# Mutating a minibinder against a flavodoxin-like protein

The target is a bacterial flavodoxin-like domain-containing protein.

Target sequence: MKKLILSLLIGAFVMTGLSANPSTGSGTVVFVYFSATGTTERMAKNAATAMGADIFEIEPVHKYTSADLNWHDKKSLSSIECNDPKSRPAIANKIDISGYDTVILCYPIWWAYAPKIMYTFVESQKWEGKKIVTLCTSGGGGLGRSGTDLAKYAKGAKLLGGKDFTRGKADEIKKYIEGLLK

Starting binder sequence: DLEELMVDDPDSLPSVADLRAHPGLDVEIVREHAALLAEDVKVEPDPDQRRRAEAFLAAMREFIAANE

In silico complex, binder last:
Amino acid sequence: MKKLILSLLIGAFVMTGLSANPSTGSGTVVFVYFSATGTTERMAKNAATAMGADIFEIEPVHKYTSADLNWHDKKSLSSIECNDPKSRPAIANKIDISGYDTVILCYPIWWAYAPKIMYTFVESQKWEGKKIVTLCTSGGGGLGRSGTDLAKYAKGAKLLGGKDFTRGKADEIKKYIEGLLK
Amino acid sequence: DLEELMVDDPDSLPSVADLRAHPGLDVEIVREHAALLAEDVKVEPDPDQRRRAEAFLAAMREFIAANE
Repeated sequence: MKKLILSLLIGAFVMTGLSANPSTGSGTVVFVYFSATGTTERMAKNAATAMGADIFEIEPVHKYTSADLNWHDKKSLSSIECNDPKSRPAIANKIDISGYDTVILCYPIWWAYAPKIMYTFVESQKWEGKKIVTLCTSGGGGLGRSGTDLAKYAKGAKLLGGKDFTRGKADEIKKYIEGLLK
Repeated sequence: DLEELMVDDPDSLPSVADLRAHPGLDVEIVREHAALLAEDVKVEPDPDQRRRAEAFLAAMREFIAANE
């Protein structure tokens, strides 16, 4: 009886040690991204793999079609969303960041800002005690104001920095993030 | 060559391909974006990113001029 209880406690200790945060190599970092056509997805996935970090996609309820992404059309979904500061496109999936200390937000630049679905995501989360890094892809304009503007809505988070990594290699992104965390 | 500094990112709005291809039914949103980008360039601390942003801004201004 006493020997059996001790064996169970040792097993539970090993089990709890093995169930420690899955980001054992990179600390408690998670990537969360939105991508309409795949460029931002590739950047985010490559960086997360290089860091051994968990990654989640923000999945819109309405997937953006080519017509929706036509910025020349005032009636396109992207144009409507970009011209409405209150726009919050719905997210189809649940993303739980509660177990992570640092959240890497990855998004393409839409009209100098993050896509409005990023605002849906950040407003849906609890940020107290968390850190944020904002990474973007762009046609050339870069991060600009998008990171600081988005971070205002992640109330309680500390914005550590951000950068355009459209051309970035995974090891460069890893080095940048690790530099911010030290 | 300013064109070499820009990247075609189809996730972004507008993309370089969009700026090059469109006859422009509505230039107003490009003009608003270019104004925001012009201000962001002034405070961009990374010289390589600043040069890319300046090239993209030039492409936006070229689009505006062609479609006014």

All structures and binding changes described here are computational predictions, not experimental observations.

## P10Y

Binder loop residue P10 hydrogen-bonds through its backbone to target T37. Does P10Y gain or lose predicted affinity relative to the starting design?

Result: It loses affinity in the prediction, so the starting sequence remains the working design.

Tyrosine keeps the backbone bond but adds no contact, while nearby binder V7 loses its bond to target G139. Proline's rigidity may help shape this loop.

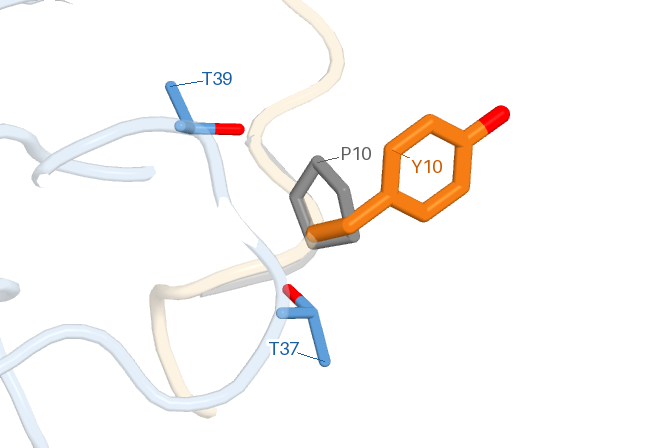
P10Y near target T37 and T39, with the old side chain gray, the new one orange and target residues blue. Each close-up shows one of several predicted models, with close polar atoms joined by dashes; the discussion ignores those that don't recur across predictions.

## H33Y

H33, in the binder's second helix, rests against target W111. Does H33Y reduce predicted affinity?

Result: No, it raises predicted affinity, and this mutant becomes the working design.

Tyrosine touches target A112 as well as W111, and binder R52 gains a hydrogen bond to the backbone of target S138. The larger ring may cover this nonpolar patch more fully.

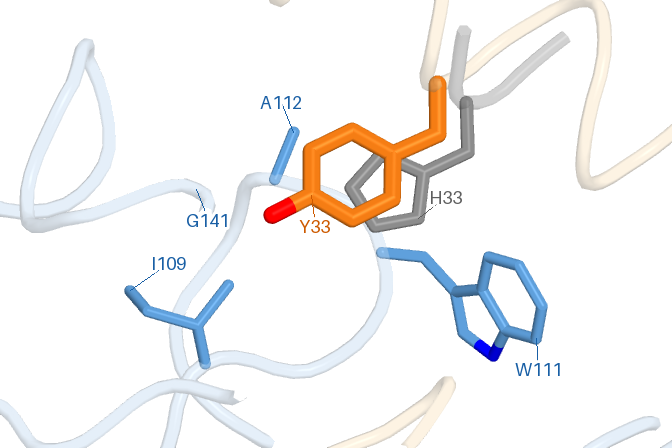
H33Y beside target I109, W111, A112 and G141.

## D18S + P23I + Y33I

In the binder, first-helix D18 hydrogen-bonds to target W71, loop residue P23 grazes target H72, and Y33 contacts target W111 and A112. Is D18S + P23I + Y33I predicted to bind at least as well as the working design?

Result: No, its predicted binding falls short.

S18 touches W71 without the hydrogen bond, I23 makes no lasting contact, and I33 keeps tyrosine's partners. The missing bond or aromatic ring could matter, but their effects cannot be separated.

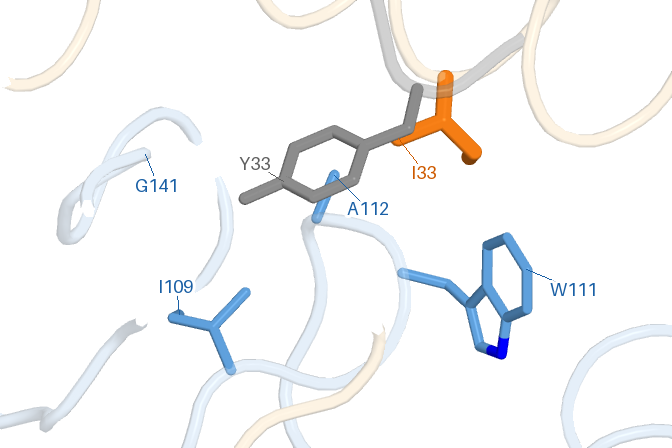
Y33I beside target I109, W111, A112 and G141.

## P10M + D18I + L37M

Binder P10 and D18 hydrogen-bond to target T37 and W71 respectively, while second-helix L37 lies against target G141. Could P10M + D18I + L37M cost the binder some of its predicted grip?

Result: Yes, the predicted grip loosens greatly.

Both methionines preserve the old contacts, but I18 touches W71 without bonding to it. Binder S12 and V16 also lose contacts with target G139. A disturbed loop is plausible, though no single mutation can be blamed.

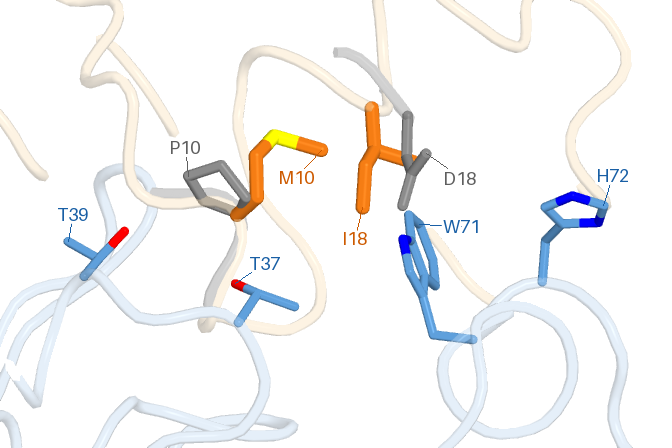
P10M and D18I with target T37, T39, W71 and H72.

## F56A

Consider F56A, in the binder's third helix, where phenylalanine covers target G139, G140 and G141. Does it raise, lower or preserve predicted binding?

Result: It lowers predicted binding sharply.

Alanine reaches only G140. Glycines leave their backbone exposed for close packing, and a lone methyl group is probably too small to fill the space against them or support the surrounding binder.

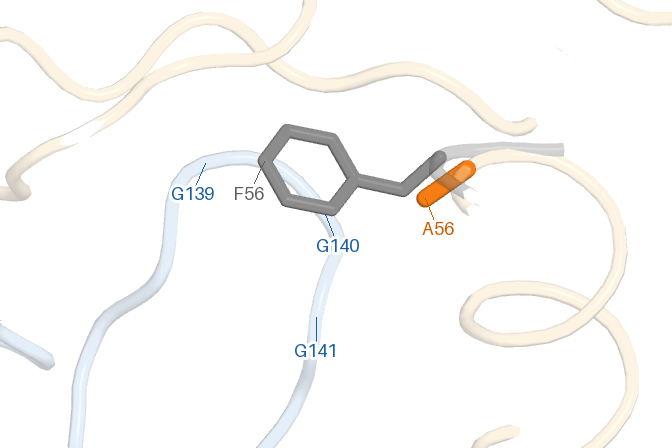
F56A beside target G139, G140 and G141.

## P14F + Y33H + D40N

Binder loop residue P14 touches target W71 and W111, and Y33 touches target W111 and A112. Second-helix D40 contacts target G144 and R145, forming a salt bridge and a bond to the arginine's backbone. Does P14F + Y33H + D40N gain or lose predicted affinity?

Result: It gains predicted affinity. The new working design carries F14 and N40, with histidine restored at 33.

F14 contacts only W71, and H33 only W111. N40 gives up the salt bridge but hydrogen-bonds to R145 and the backbone of target A112. An amide can both donate and accept hydrogen bonds, which may suit this site, while phenylalanine offers tryptophan a broad nonpolar face. No mutation can be credited individually.

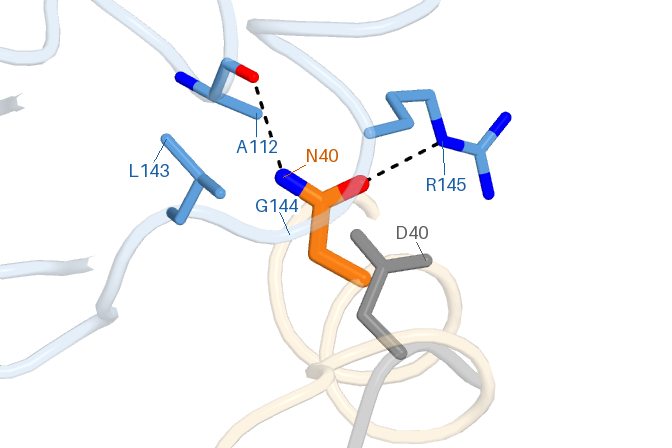
D40N among target A112, L143, G144 and R145.

## A17P + Q49G + A55V

The binder's helical residues A17 and A55 have no lasting target contact. Third-helix Q49 hydrogen-bonds to the backbone of target G140 and touches G142 and D164. Does A17P + Q49G + A55V reduce predicted affinity?

Result: Yes, predicted affinity drops.

None of the new residues holds a contact with the target. Losing glutamine's bond may contribute, and proline and glycine can both destabilize helices.

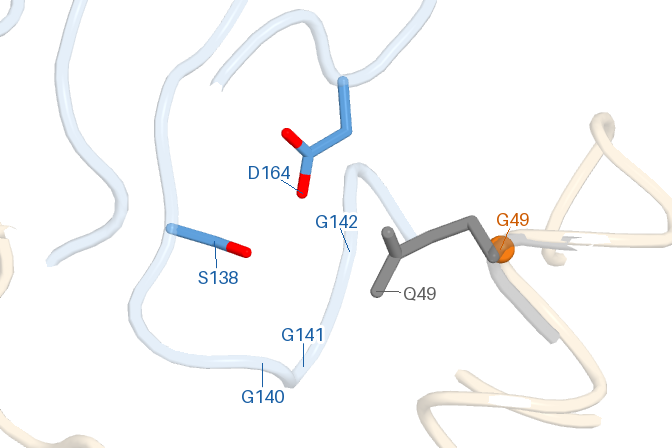
Q49G near target S138, G140, G141, G142 and D164.

## M60V

M60, in the binder's third helix, makes no persistent target contact. If the bar is the working design's predicted affinity, does M60V clear it?

Result: No, the prediction puts it below the bar.

Valine makes no contact either, so direct interactions do not explain the loss. Binder M6, V7 and S12 each lose a target contact, perhaps because the shorter, branched side chain alters internal packing.

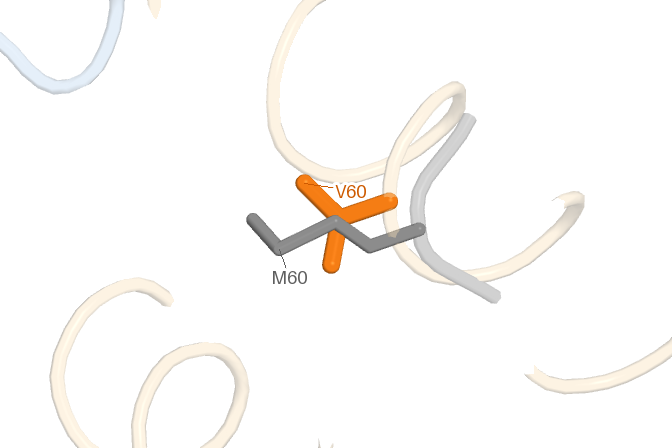
M60V, with no target residue close enough to be drawn.

## L5Q + D9T + L13R

In the binder's opening loop, L5 brushes target R167, and D9 hydrogen-bonds to target T39, T137 and the S138 backbone. L13 nestles among target L69, W71, S78 and W110. Could L5Q + D9T + L13R weaken the predicted grip?

Result: Yes, the modelled grip weakens.

Q5 has no regular partner, T9 only skims target T37 and T39, and R13 retains just L69. Threonine apparently cannot reproduce aspartate's bonds, and charged arginine seems ill suited to a largely nonpolar pocket. Either could contribute.

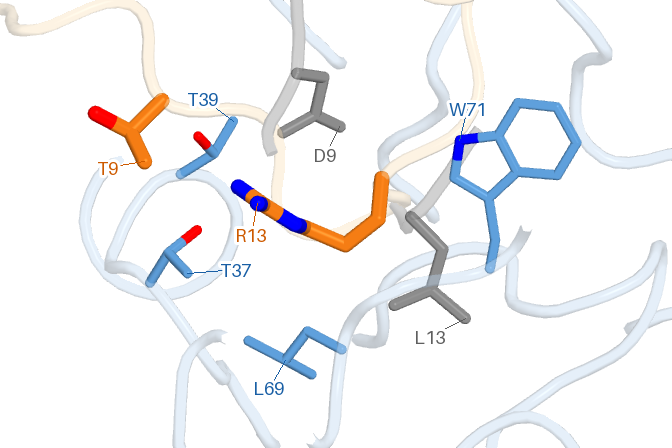
D9T and L13R near target T37, T39, L69 and W71, with the old binder laid onto the new pose.

## R31K

Consider R31K, at a position in the binder's second helix with no lasting target contact. Does predicted binding rise, fall or hold?

Result: Predicted binding holds about level, and the working design keeps R31.

Lysine also stays clear of the target. Exchanging positive side chains away from the interface probably changes little.

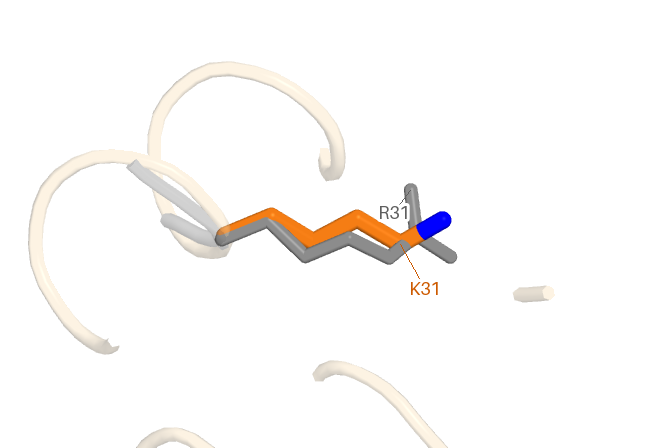
R31K, with no target residue near enough to appear.

## V7A + S12A + Q49F

Binder loop residue V7 touches target G139, and S12 hydrogen-bonds to the backbones of target I109, T137 and S138. Binder Q49 bonds to target G140. Does V7A + S12A + Q49F gain or lose predicted affinity?

Result: It loses a great deal of predicted affinity.

A7 touches target R167 instead, and A12 meets S138 without serine's hydrogen bonds. F49 spreads over target G140, G141, G142 and D164 but loses glutamine's bond. Added nonpolar contact apparently cannot make up for the combined losses.

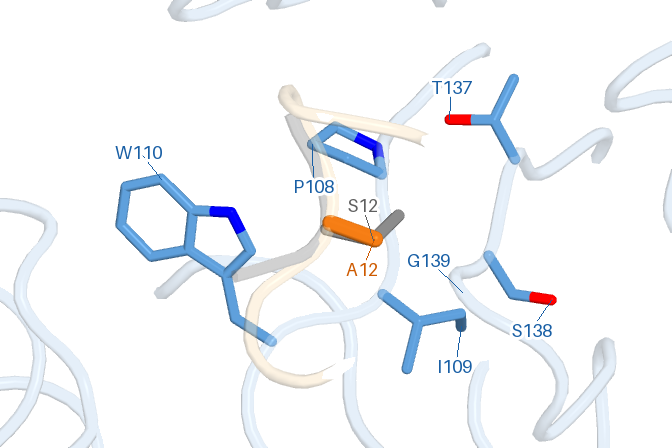
S12A among target P108, I109, W110, T137, S138 and G139.

## N67R

N67, near the end of the binder's third helix, has no regular target partner. Does N67R reduce predicted affinity?

Result: No, predicted affinity stays roughly as it is, and N67 is retained.

Arginine finds no partner either, so the added charge is probably too remote to matter.

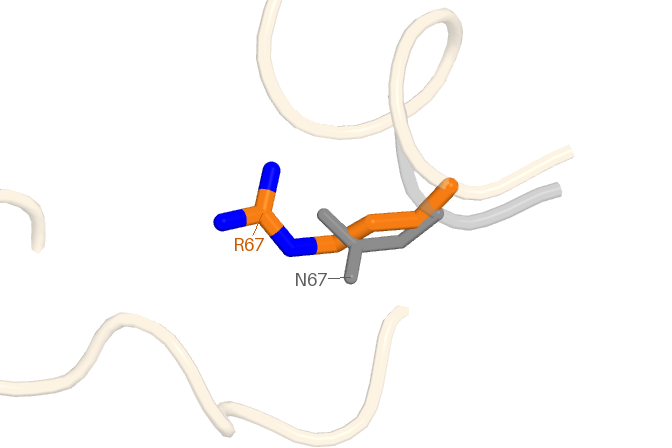
N67R, with no target residue within drawing distance.

## V7A + D9V + Q49I

Binder V7 contacts target G139, D9 bonds to target T39, T137 and S138, and Q49 bonds to target G140. Is V7A + D9V + Q49I expected at least to match the working design?

Result: No, its expected binding falls far short.

A7 loses steady contact, V9 only brushes T39, and I49 lies against target K163 and D164. These side chains cannot hydrogen-bond, so the lost polar anchors are a likely cause, though their shares are unknown.

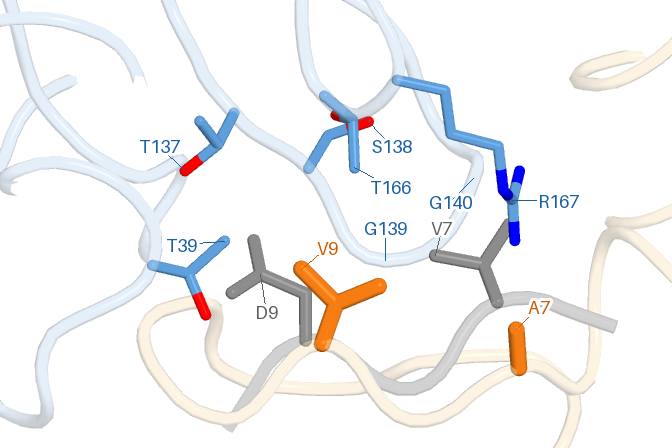
D9V and V7A near target T39, T137, S138, G139, G140, T166 and R167.

## D18G + L37T + E44R

Binder D18 now simply rests against target W71, and L37 against target G141. Binder loop residue E44 hydrogen-bonds to the backbones of target L143 and G144. Could D18G + L37T + E44R cost some predicted grip?

Result: Yes, the computed grip becomes much looser.

G18 hardly reaches W71, and T37 of the binder loses steady contact. R44 bonds to the target's G141 backbone and touches G142 instead. Arginine cannot accept backbone NH bonds as glutamate can, which may compound the lost packing.

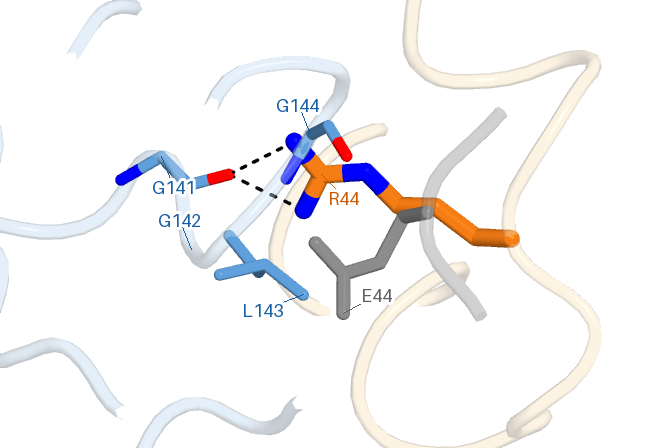
E44R beside target G141, G142, L143 and G144.

## F56V

Consider F56V, now that binder F56 contacts only target G140. Does it raise, lower or preserve predicted binding?

Result: It roughly preserves predicted binding, and F56 stays.

Valine keeps the G140 contact. It may supply bulk that alanine lacked, although alanine was tried in an earlier design where phenylalanine covered more of the target.

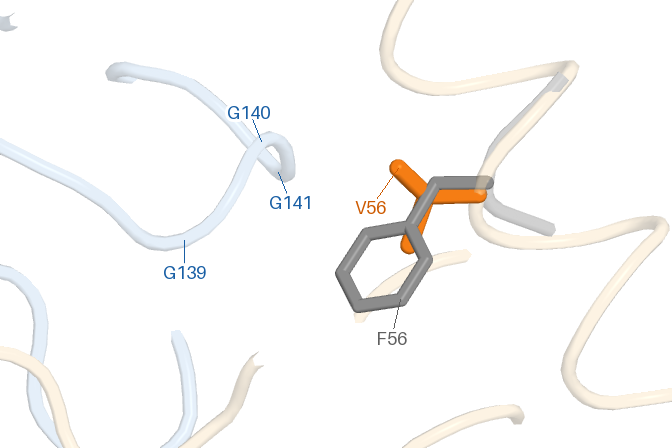
F56V beside target G139, G140 and G141.

## Q49E

Binder Q49 hydrogen-bonds to the backbone of target G140 and touches G142 and D164. Does Q49E gain or lose predicted affinity?

Result: Predicted affinity is lower, so Q49 stays.

Glutamate loses the G140 bond and puts a negative charge beside target D164. Because its shape resembles glutamine's, repulsion and the missing hydrogen-bond donor are the likely explanations.

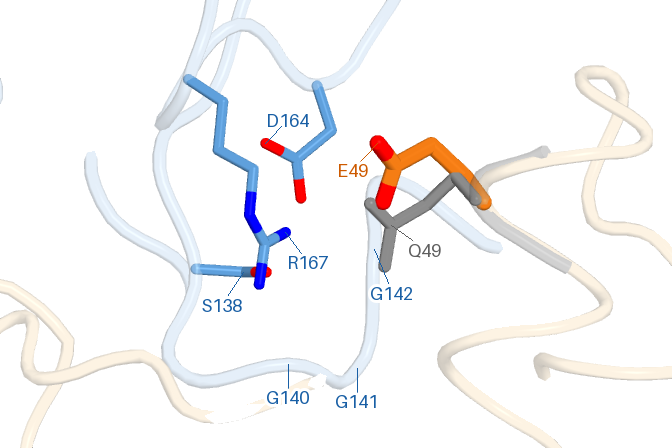
Q49E near target S138, G140, G141, G142, D164 and R167.

## What this target wants from a binder

The best design comes from the P14F + Y33H + D40N mutant and differs from the start only by P14F + D40N. Its modelled interface is confident, and its predicted binding is far better than the starting design's.

Final binder sequence: DLEELMVDDPDSLFSVADLRAHPGLDVEIVREHAALLAENVKVEPDPDQRRRAEAFLAAMREFIAANE

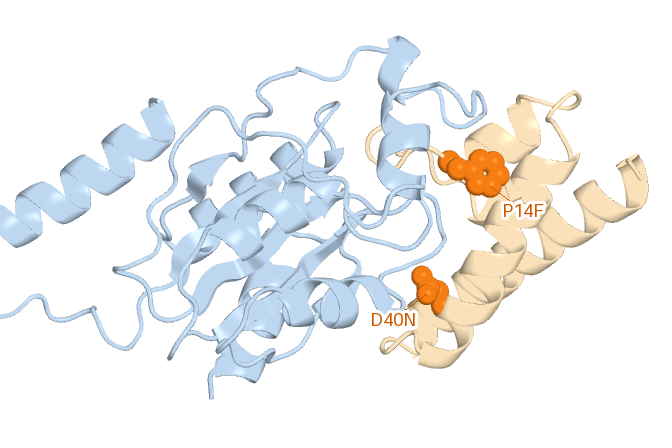
The final complex, with the target pale blue, the binder pale orange and side chains that differ from the start as orange spheres.

The predictions favor short polar side chains in the binder's opening loop. D9 bonds to target T39, T137 and S138, and S12 to the neighboring target backbone. D11 bonds extensively to the target loop from S35 to T40, though it is never mutated here.

Around the target's tryptophans, the favored design places nonpolar L13 by W71 and W110, F14 by W71, and a ring at 33 by W111. Tyrosine there improves the starting design's prediction but is untested alongside F14 and N40.

Along the target's glycine-rich loop, the predictions favor hydrogen bonding from binder N40, E44 and Q49, with nonpolar bulk at 37 and 56. Binder positions 31 and 67 tolerate the substitutions tried.

Single mutations argue against tyrosine at binder position 10, a negative charge at 49, alanine at 56 and valine at 60. Less certainly, because the evidence comes from combined mutants, the predictions discourage removing the polar groups at 9 and 12, replacing D18, or placing arginine at 13 or 44.